# Reading substitutions in an antibody against thiamine diphosphokinase

The starting design is an antibody Fv set against a helix and neighbouring strands and loops of a Fusobacteriaceae thiamine diphosphokinase.

Target: MMTKAFIFLNGDFPDCKDFYSNLNINTEHLFCADGGAKKALELNYIPKEVWGDFDSLDQISLDLLKSNNVTIKKFNKDKDFTDGELLISYVTSLNYDEIYIIGGLGGRIDHMLTNINLIFKYKNIIFIDRSEKLFLVTSNFILKNNLNKRISFIPFSDTIENLTLEGFFYPLKNHTLKRGDSTCLSNIITSEEAFISFSSGKLLGALSLD

Starting design: VH: QVQLQESGAELVRPGASVKLSCKASGYTFILYLMNWVKQRPGQGLEWIGNIFPGAGLTNYNQKFKDKATLTVDKSSNTAYIQLSSPTSEDSAVYYCTRQDSFDDYWGQGTTLTVSA VL: DIQLTQSPALMSASPGEKVTMTCSASSSVNRMYWYQQKPRSSPKPWIYLTSNLASGVPARFSGSGSGTSYSLTISSMEAEDAATYYCQQLSLGRWTFGGGTKLELK

Computed backbone of the complex, before any changes:
Amino acid sequence: MMTKAFIFLNGDFPDCKDFYSNLNINTEHLFCADGGAKKALELNYIPKEVWGDFDSLDQISLDLLKSNNVTIKKFNKDKDFTDGELLISYVTSLNYDEIYIIGGLGGRIDHMLTNINLIFKYKNIIFIDRSEKLFLVTSNFILKNNLNKRISFIPFSDTIENLTLEGFFYPLKNHTLKRGDSTCLSNIITSEEAFISFSSGKLLGALSLD
Amino acid sequence: QVQLQESGAELVRPGASVKLSCKASGYTFILYLMNWVKQRPGQGLEWIGNIFPGAGLTNYNQKFKDKATLTVDKSSNTAYIQLSSPTSEDSAVYYCTRQDSFDDYWGQGTTLTVSA
Amino acid sequence: DIQLTQSPALMSASPGEKVTMTCSASSSVNRMYWYQQKPRSSPKPWIYLTSNLASGVPARFSGSGSGTSYSLTISSMEAEDAATYYCQQLSLGRWTFGGGTKLELK
């Protein structure tokens, strides 16, 4: 029923087999950057599409992709946009309900911070690794089936106005959260359905998977 | 401010190829699909197809696969639709539109008239 | 491809009446979009993600539904609401429009 896409970027990939099997990756909807394609092949996934310049992808990987009729796309280099962002923007334009991005967290901090900001540009993308799941918190948002998990709410605007948290160990009602405040770090979900609302602002959710 | 500015009305003879344009402004052109929609007089909306300007990748409605060709000029932020061998059935308003799950922008439409 | 069937094709309503029109999908979809179109104008985004009103849409409009059945409702008809309304789905980068419901002022 819900349509999901999966993107393997070029960053750090969890090495735990259960992580990938628990995502139930449908390879008909798996899109990879160059480094992500190598990881997909190591996991015995044949991706739908691979995007990049392919100067650094080894010949064995290229041959395997071609023998499996994988669509291979090359961007002309664009100084203002990475191959990763171009891939994310394309997949987002196909209107999947959710887009899981693996290999976008960790590694160089500057790349990770750049990637995280894309959540506010491409609102249905979800960055995930072994430790955390990062996503956009919309102005009326419901968290389901995450009882007892740790969650942080991080402002990416000067303020979050009228923030209300229901179903959390540290609830809030009509609170103004300011950028730089740590007030909403390390909360705990205490209900099967937990509710978040606010009237204005840009809010990031960071759900711990530990 | 996002704007999609379409070319002006066209009058063509049957069989004479025609190319309509849609100039985009107010957003990063190469990052978003551009879609084209046809509406015949008194009729509903038909999706023709789309193009991703960052890679020139196209998807077509099968009905229009042999009729329409979608292209872009990245340097001028302009999308094009070319109609081959127009007939009276191609007389319609043609819209360009940029839509995703959250954002939705339409051009003003270009009227194409194919007459004897 | 998913086909969308709108009902009724044509309807009229007096000022103040509640108006409901439907959009049926040939297979289950997760979301529906709605457009308002007046003569000689481009379609205007009206409802997105099934139930969210586009910018500038009056609060008397609402959208609802799930699966194969979706609706647009006007709680109290006003003269400016006379228009043709189209539903749309856009899953996986392939778009389908309904045939439209023409709403006239009685």

H: and L: mark the binder's heavy and light chains, and unprefixed residues are the target's. Numbering is sequential along each chain. All structures and binding changes are computed predictions, not measurements.

CDR-H1 lies against F81 and the helix residues L86, S89 and S93, while CDR-H2 covers W51, F75 and Y90. CDR-H3 reaches K123, and the light chain meets the N-terminus and L94 through D97. Each step modifies the parent sequence, the best design so far.

## Step 1: L:S28Y

Problem: L:S28, in CDR-L1, only grazes M1. Is the L:S28Y variant predicted to bind more strongly?

Solution: Yes, it appears to, and it becomes the parent sequence. Tyrosine packs against M1 and hydrogen-bonds to its backbone. Its longer reach probably helps, although L:N30 loses its own bond to M1.

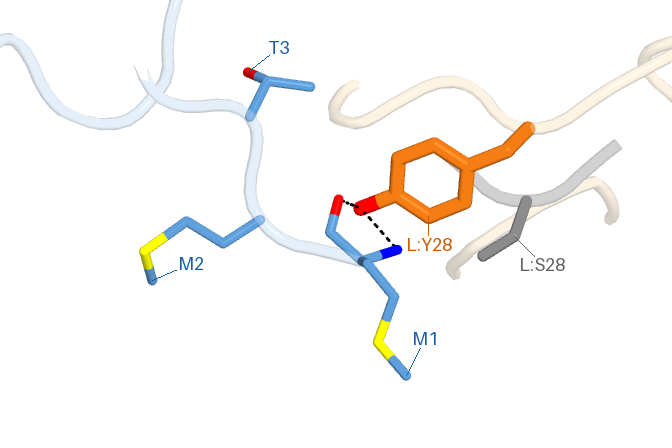
L:S28Y beside M1, M2 and T3, with the old side chain gray, the new one orange and the target's residues blue. Dashes in these pictures mark polar contacts in a single prediction; some don't hold up in repeat predictions, and the text doesn't count them.

## Step 2: H:L57E

Problem: H:L57, in CDR-H2, packs against W51, K73 and Y90. Is predicted binding preserved with glutamate here?

Solution: No, it is reduced, and the parent sequence stays. Glutamate forms a salt bridge with K73 but leaves Y90, and H:F52 loses W51. In these surroundings, the charge pair may not repay the lost packing.

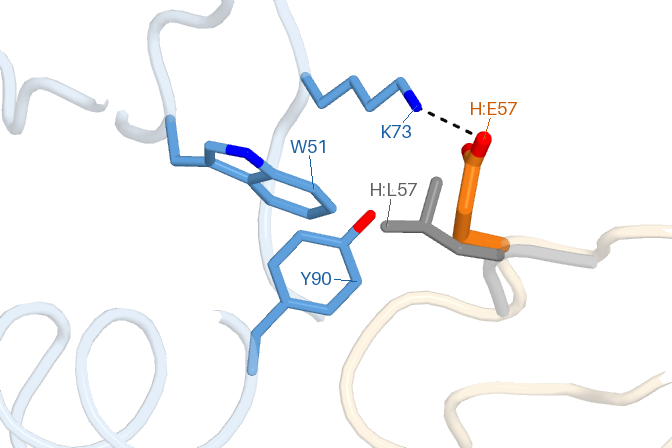
H:L57E with W51, K73 and Y90.

## Step 3: H:G54A, H:A55I, H:L57E, L:A54D

Problem: H:A55 rests on W51, and H:L57 on W51, K73 and Y90. H:G54 and L:A54 (CDR-L2) have no steady contacts. How do these substitutions alter predicted recognition?

Solution: Recognition improves, and all four carry forward. H:I55 spans W51, K73 and F75, while H:E57 pairs with K73. H:A54 brushes L86, and L:D54 has no steady partner. Isoleucine may supply packing that glutamate gives up, but no substitution can be credited individually.

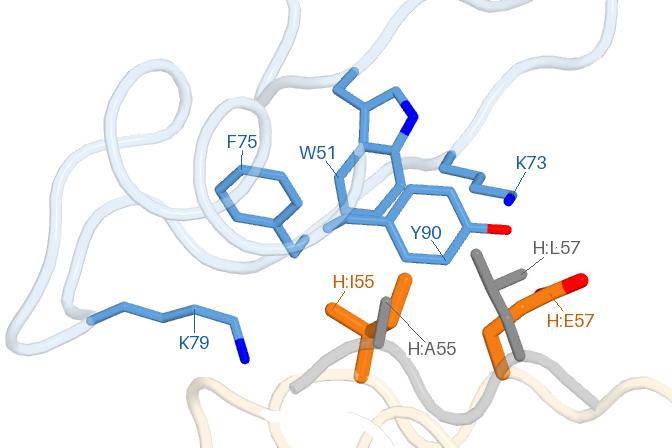
H:A55I and H:L57E with W51, K73, F75, K79 and Y90.

## Step 4: H:S101T

Problem: H:S101, in CDR-H3, hydrogen-bonds to N95. Does threonine make the modelled association less stable?

Solution: No, stability is about the same, so the parent sequence stands. Threonine keeps the hydroxyl and the bond to N95, and its extra methyl finds no new partner.

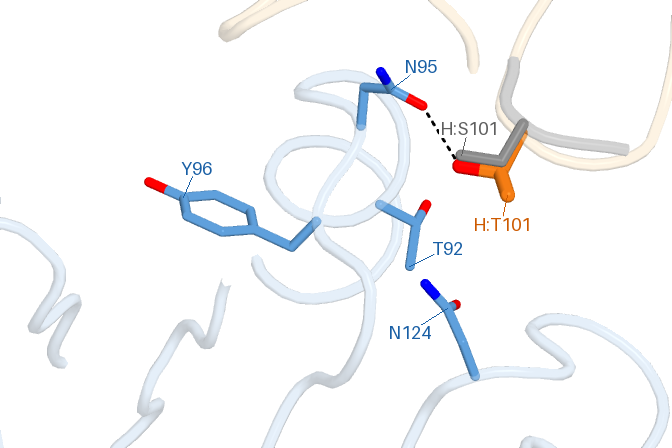
H:S101T with T92, N95, Y96 and N124.

## Step 5: H:Y32W

Problem: H:Y32, in CDR-H1, lightly touches K121 and Y122. Is the H:Y32W variant predicted to bind more strongly?

Solution: No, it appears comparable and is not kept. The larger ring packs against Y122, but that contact seems to add little.

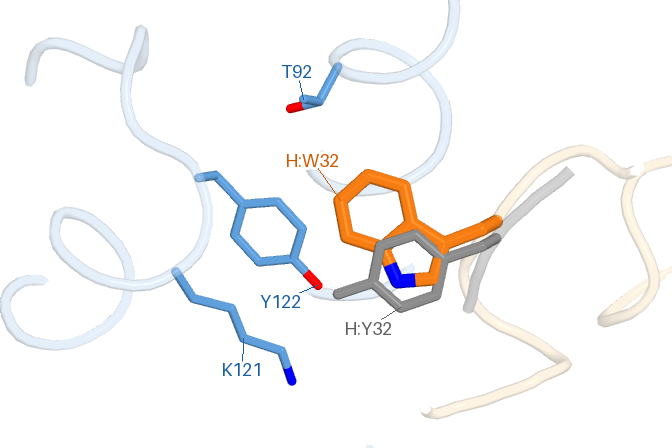
H:Y32W with T92, K121 and Y122.

## Step 6: H:L31F, H:S101G, L:S91V, L:G93S

Problem: H:L31 packs on F81 and S89, with a backbone hydrogen bond to S89, and H:S101 bonds to N95. In CDR-L3, L:S91 skims L94 and N95, and L:G93 skims S93 and L94. Is predicted binding preserved after these substitutions?

Solution: No, it is reduced, and the set is dropped. H:F31 adds E85 and L86, L:S93 bonds to the backbone of S93, and L:V91 only brushes L94. The bonds to S89 and N95 disappear, as does H:I55's contact with K73. These losses may outweigh the gains, though the cause is not isolated.

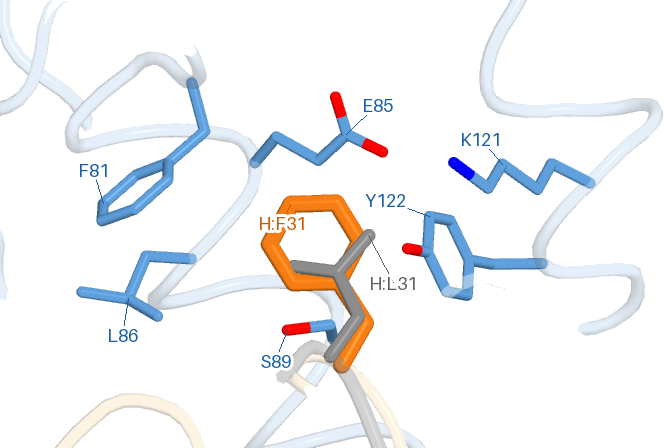
H:L31F with F81, E85, L86, S89, K121 and Y122.

## Step 7: H:L31F

Problem: H:L31 sits against F81 and S89, its backbone bonded to S89. How does phenylalanine alone alter predicted recognition?

Solution: Recognition is essentially unchanged, and leucine stays. The ring adds E85 and L86 while the backbone bond survives, but H:T28 loses F81. Step 6's decline therefore probably involves its other substitutions.

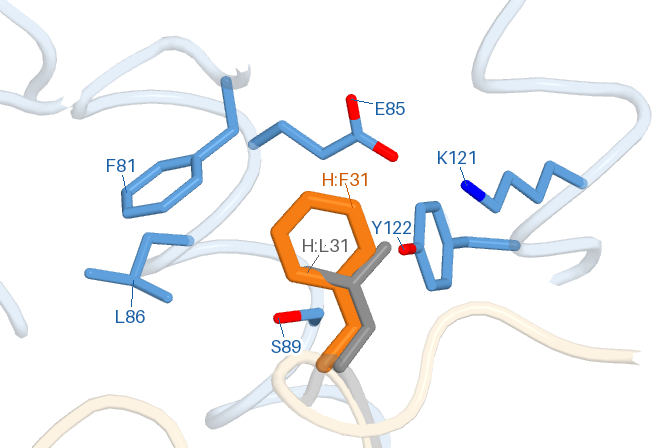
H:L31F alone, with F81, E85, L86, S89, K121 and Y122.

## Step 8: H:I30F, H:Y32I, H:F52W, H:F102D

Problem: H:I30 packs on F81, H:F52 on W51 and Y90, and H:F102 on K123 and N124. H:Y32 grazes K121 and Y122. Do these substitutions make the modelled association less stable?

Solution: Yes, far less stable, and none is kept. The binder cannot be placed reliably, so new contacts are unknown. Larger rings might crowd the interface while aspartate removes packing, but these are guesses.

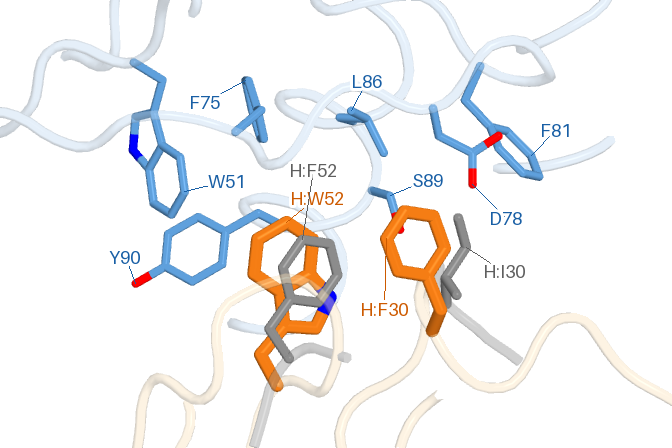
H:F52W and H:I30F with W51, F75, D78, F81, L86, S89 and Y90.

## Step 9: H:L33Q, H:D100L, H:S101R, L:G93A

Problem: H:L33, in CDR-H1, packs on S93, and H:S101 bonds to N95. H:D100 just reaches S93, while L:G93 brushes S93 and L94. Is this variant predicted to bind more strongly?

Solution: No, it appears comparable, and the parent sequence remains. H:Q33 hydrogen-bonds to S93, and H:R101 bonds to N95 and the Y96 backbone and forms a salt bridge with D97. L:A93 packs on L94, while H:L100 stays marginal. H:I55 loses K73 and F75, possibly offsetting the gains.

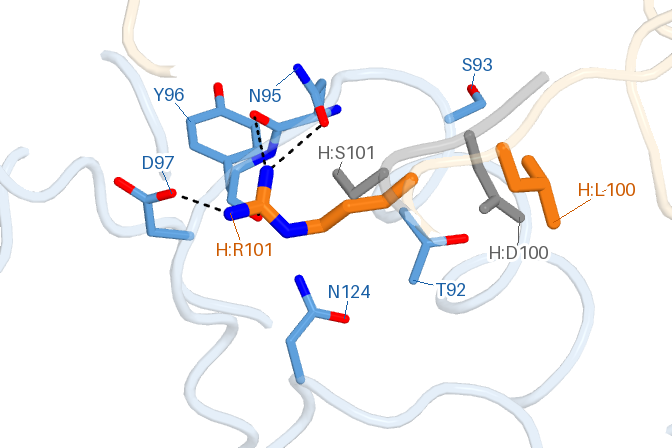
H:S101R and H:D100L with T92, S93, N95, Y96, D97 and N124.

## Step 10: H:L33K

Problem: H:L33 lies against S93 on the helix. Is predicted binding preserved with lysine here?

Solution: It is preserved and improved, giving a new parent sequence. Lysine hydrogen-bonds to S93 and packs against both it and Y90. A long nonpolar stem with a polar tip probably suits this mixed surface. Neighbours shift too: H:Y32 bonds to Y122 and H:F52 gains L86, while H:I55 loses F75.

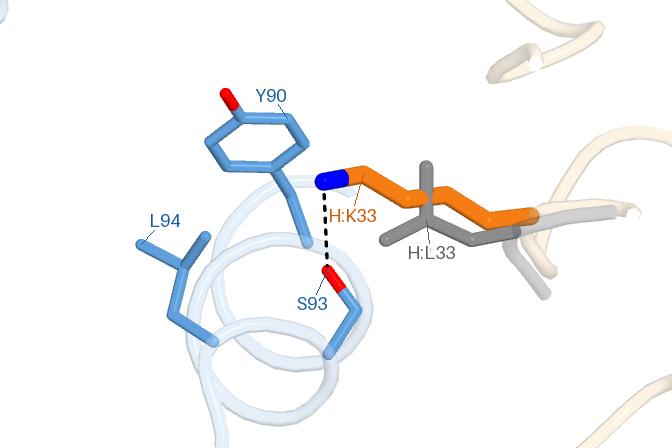
H:L33K with Y90, S93 and L94.

## Step 11: L:R31Y

Problem: L:R31, in CDR-L1, forms a salt bridge with D97. How does tyrosine alter predicted recognition?

Solution: Recognition worsens, so arginine stays. Tyrosine only skims N95, D97, K123 and N124. The likely cost is losing a polar partner for D97's carboxylate with no firm contact in return.

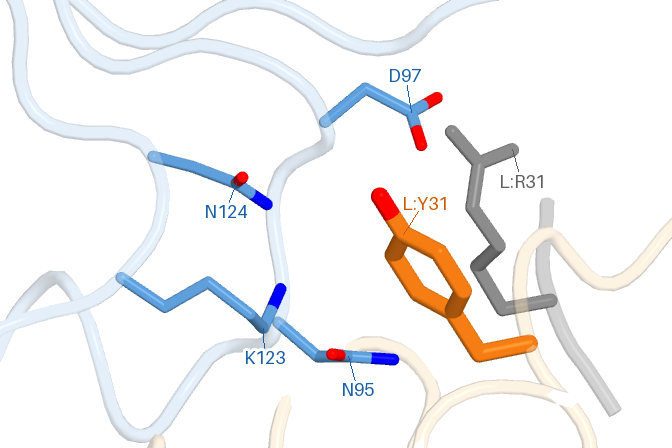
L:R31Y with N95, D97, K123 and N124.

## Step 12: L:S91L

Problem: L:S91 makes only glancing contact with L94. Does leucine make the modelled association less stable?

Solution: No, stability is about the same, and serine remains. Leucine approaches T3, L94 and N95 without packing firmly, suggesting a peripheral position. Elsewhere, H:L31 regains packing on S89 and H:Y32 loses its bond to Y122.

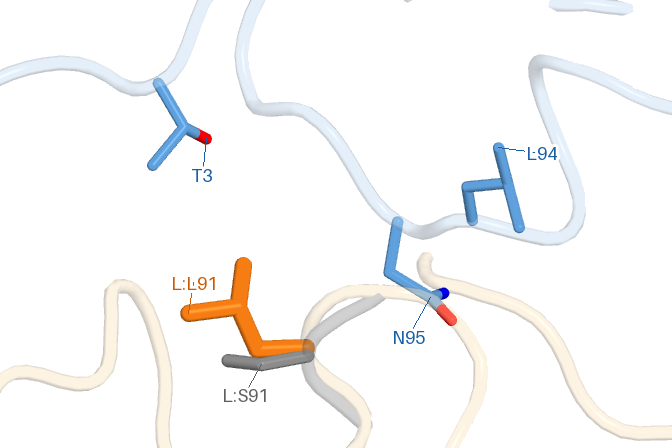
L:S91L with T3, L94 and N95.

## Step 13: H:Y32N, H:E57W, L:N30Q, L:L90P

Problem: H:Y32 bonds to Y122, and H:E57 to K73 and Y90. L:N30 bonds to T3, D97 and the N95 backbone, while L:L90 packs on N95. Is this variant predicted to bind more strongly?

Solution: No, it appears to bind much more weakly and is discarded. No dependable arrangement of the complex emerges. Disturbing several polar contacts could explain this, as could proline constraining CDR-L3.

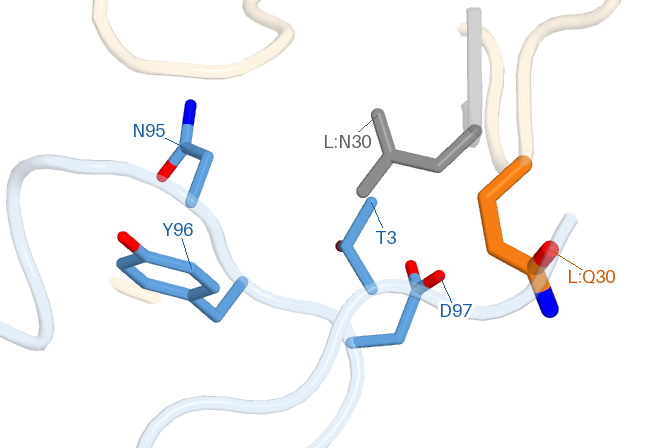
L:N30Q with T3, N95, Y96 and D97.

## Step 14: H:I30Q, H:K33R, H:F52N, L:L92Y

Problem: H:I30 touches F81, H:K33 engages Y90 and S93, and H:F52 packs on W51, L86 and Y90. L:L92 rests on Y96, with a backbone bond to L94. Is predicted binding preserved after these substitutions?

Solution: No, it is greatly reduced, and the parent sequence stands. The binder's placement is too uncertain to assign contacts. Polar amides at H:30 and H:52 plausibly suit their aromatic neighbours poorly, but any of the substitutions could contribute.

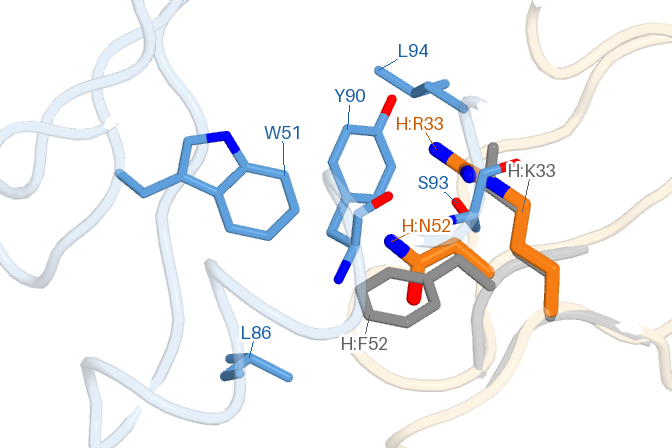
H:K33R and H:F52N, overlaid on the parent sequence's pose, with W51, L86, Y90, S93 and L94.

## Step 15: H:I30V, L:Y28S, L:R31N, L:L90R

Problem: H:I30 packs on F81, L:Y28 engages M1, L:R31 pairs with D97, and L:L90 packs on N95. How do these substitutions alter predicted recognition?

Solution: Recognition improves, and all four are kept. H:V30 retains F81, L:R90 retains N95, and L:N31 hydrogen-bonds to D97, suggesting that a neutral partner can serve there. L:S28 hardly reaches M1, and H:S101 loses its bond to N95. The contacts do not explain the gain.

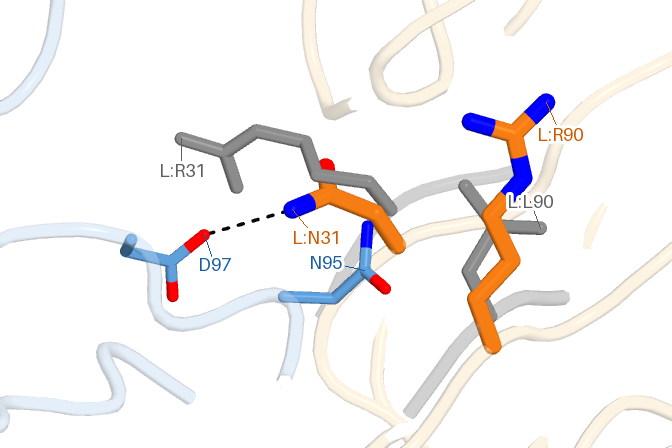
L:L90R and L:R31N with N95 and D97.

## The resulting design

The best design comes from step 15: VH: QVQLQESGAELVRPGASVKLSCKASGYTFVLYKMNWVKQRPGQGLEWIGNIFPAIGETNYNQKFKDKATLTVDKSSNTAYIQLSSPTSEDSAVYYCTRQDSFDDYWGQGTTLTVSA VL: DIQLTQSPALMSASPGEKVTMTCSASSSVNNMYWYQQKPRSSPKPWIYLTSNLDSGVPARFSGSGSGTSYSLTISSMEAEDAATYYCQQRSLGRWTFGGGTKLELK

It is predicted to bind far better than the start, with a confidently modelled interface. It carries H:I30V, H:L33K, H:G54A, H:A55I, H:L57E, L:R31N, L:A54D and L:L90R, while L:28 has returned to serine.

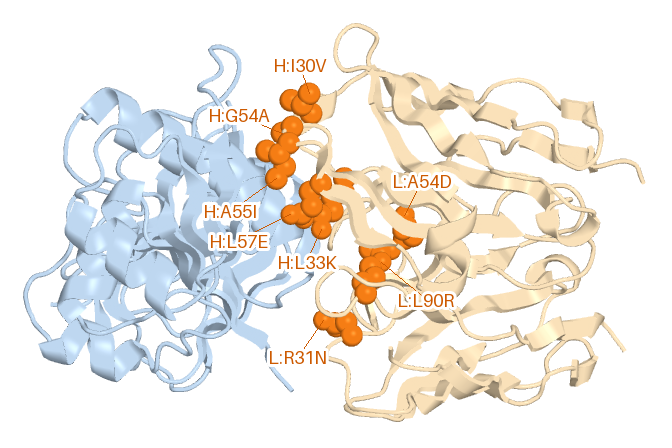
The whole final complex, with the target pale blue, the binder pale orange and side chains that differ from the start as orange spheres.

## What this target wants

The predictions favor nonpolar packing around F81, W51, L86 and Y90: valine or isoleucine at H:30, leucine or phenylalanine at H:31, and phenylalanine at H:52. At H:33 they favor lysine, which lies along Y90 and bonds to S93. Glutamate at H:57 pairs with K73, but is favored only in the set that includes isoleucine at H:55. Aromatic H:32 and H:102 meet Y122 and K123.

Around N95 and D97, they favor polar partners: asparagine at L:30, and arginine or asparagine at L:31. L:L92 adds packing on Y96 and a backbone bond to L94. Tyrosine at L:28 helps on its own, but the best design does without it.

They argue against tyrosine at L:31 and against H:L57E alone, and show no gain from extra bulk at H:31, H:32 or L:91. Replacing several established contacts together is risky, especially in sets that alter H:F52 or L:N30, although neither position is tested alone.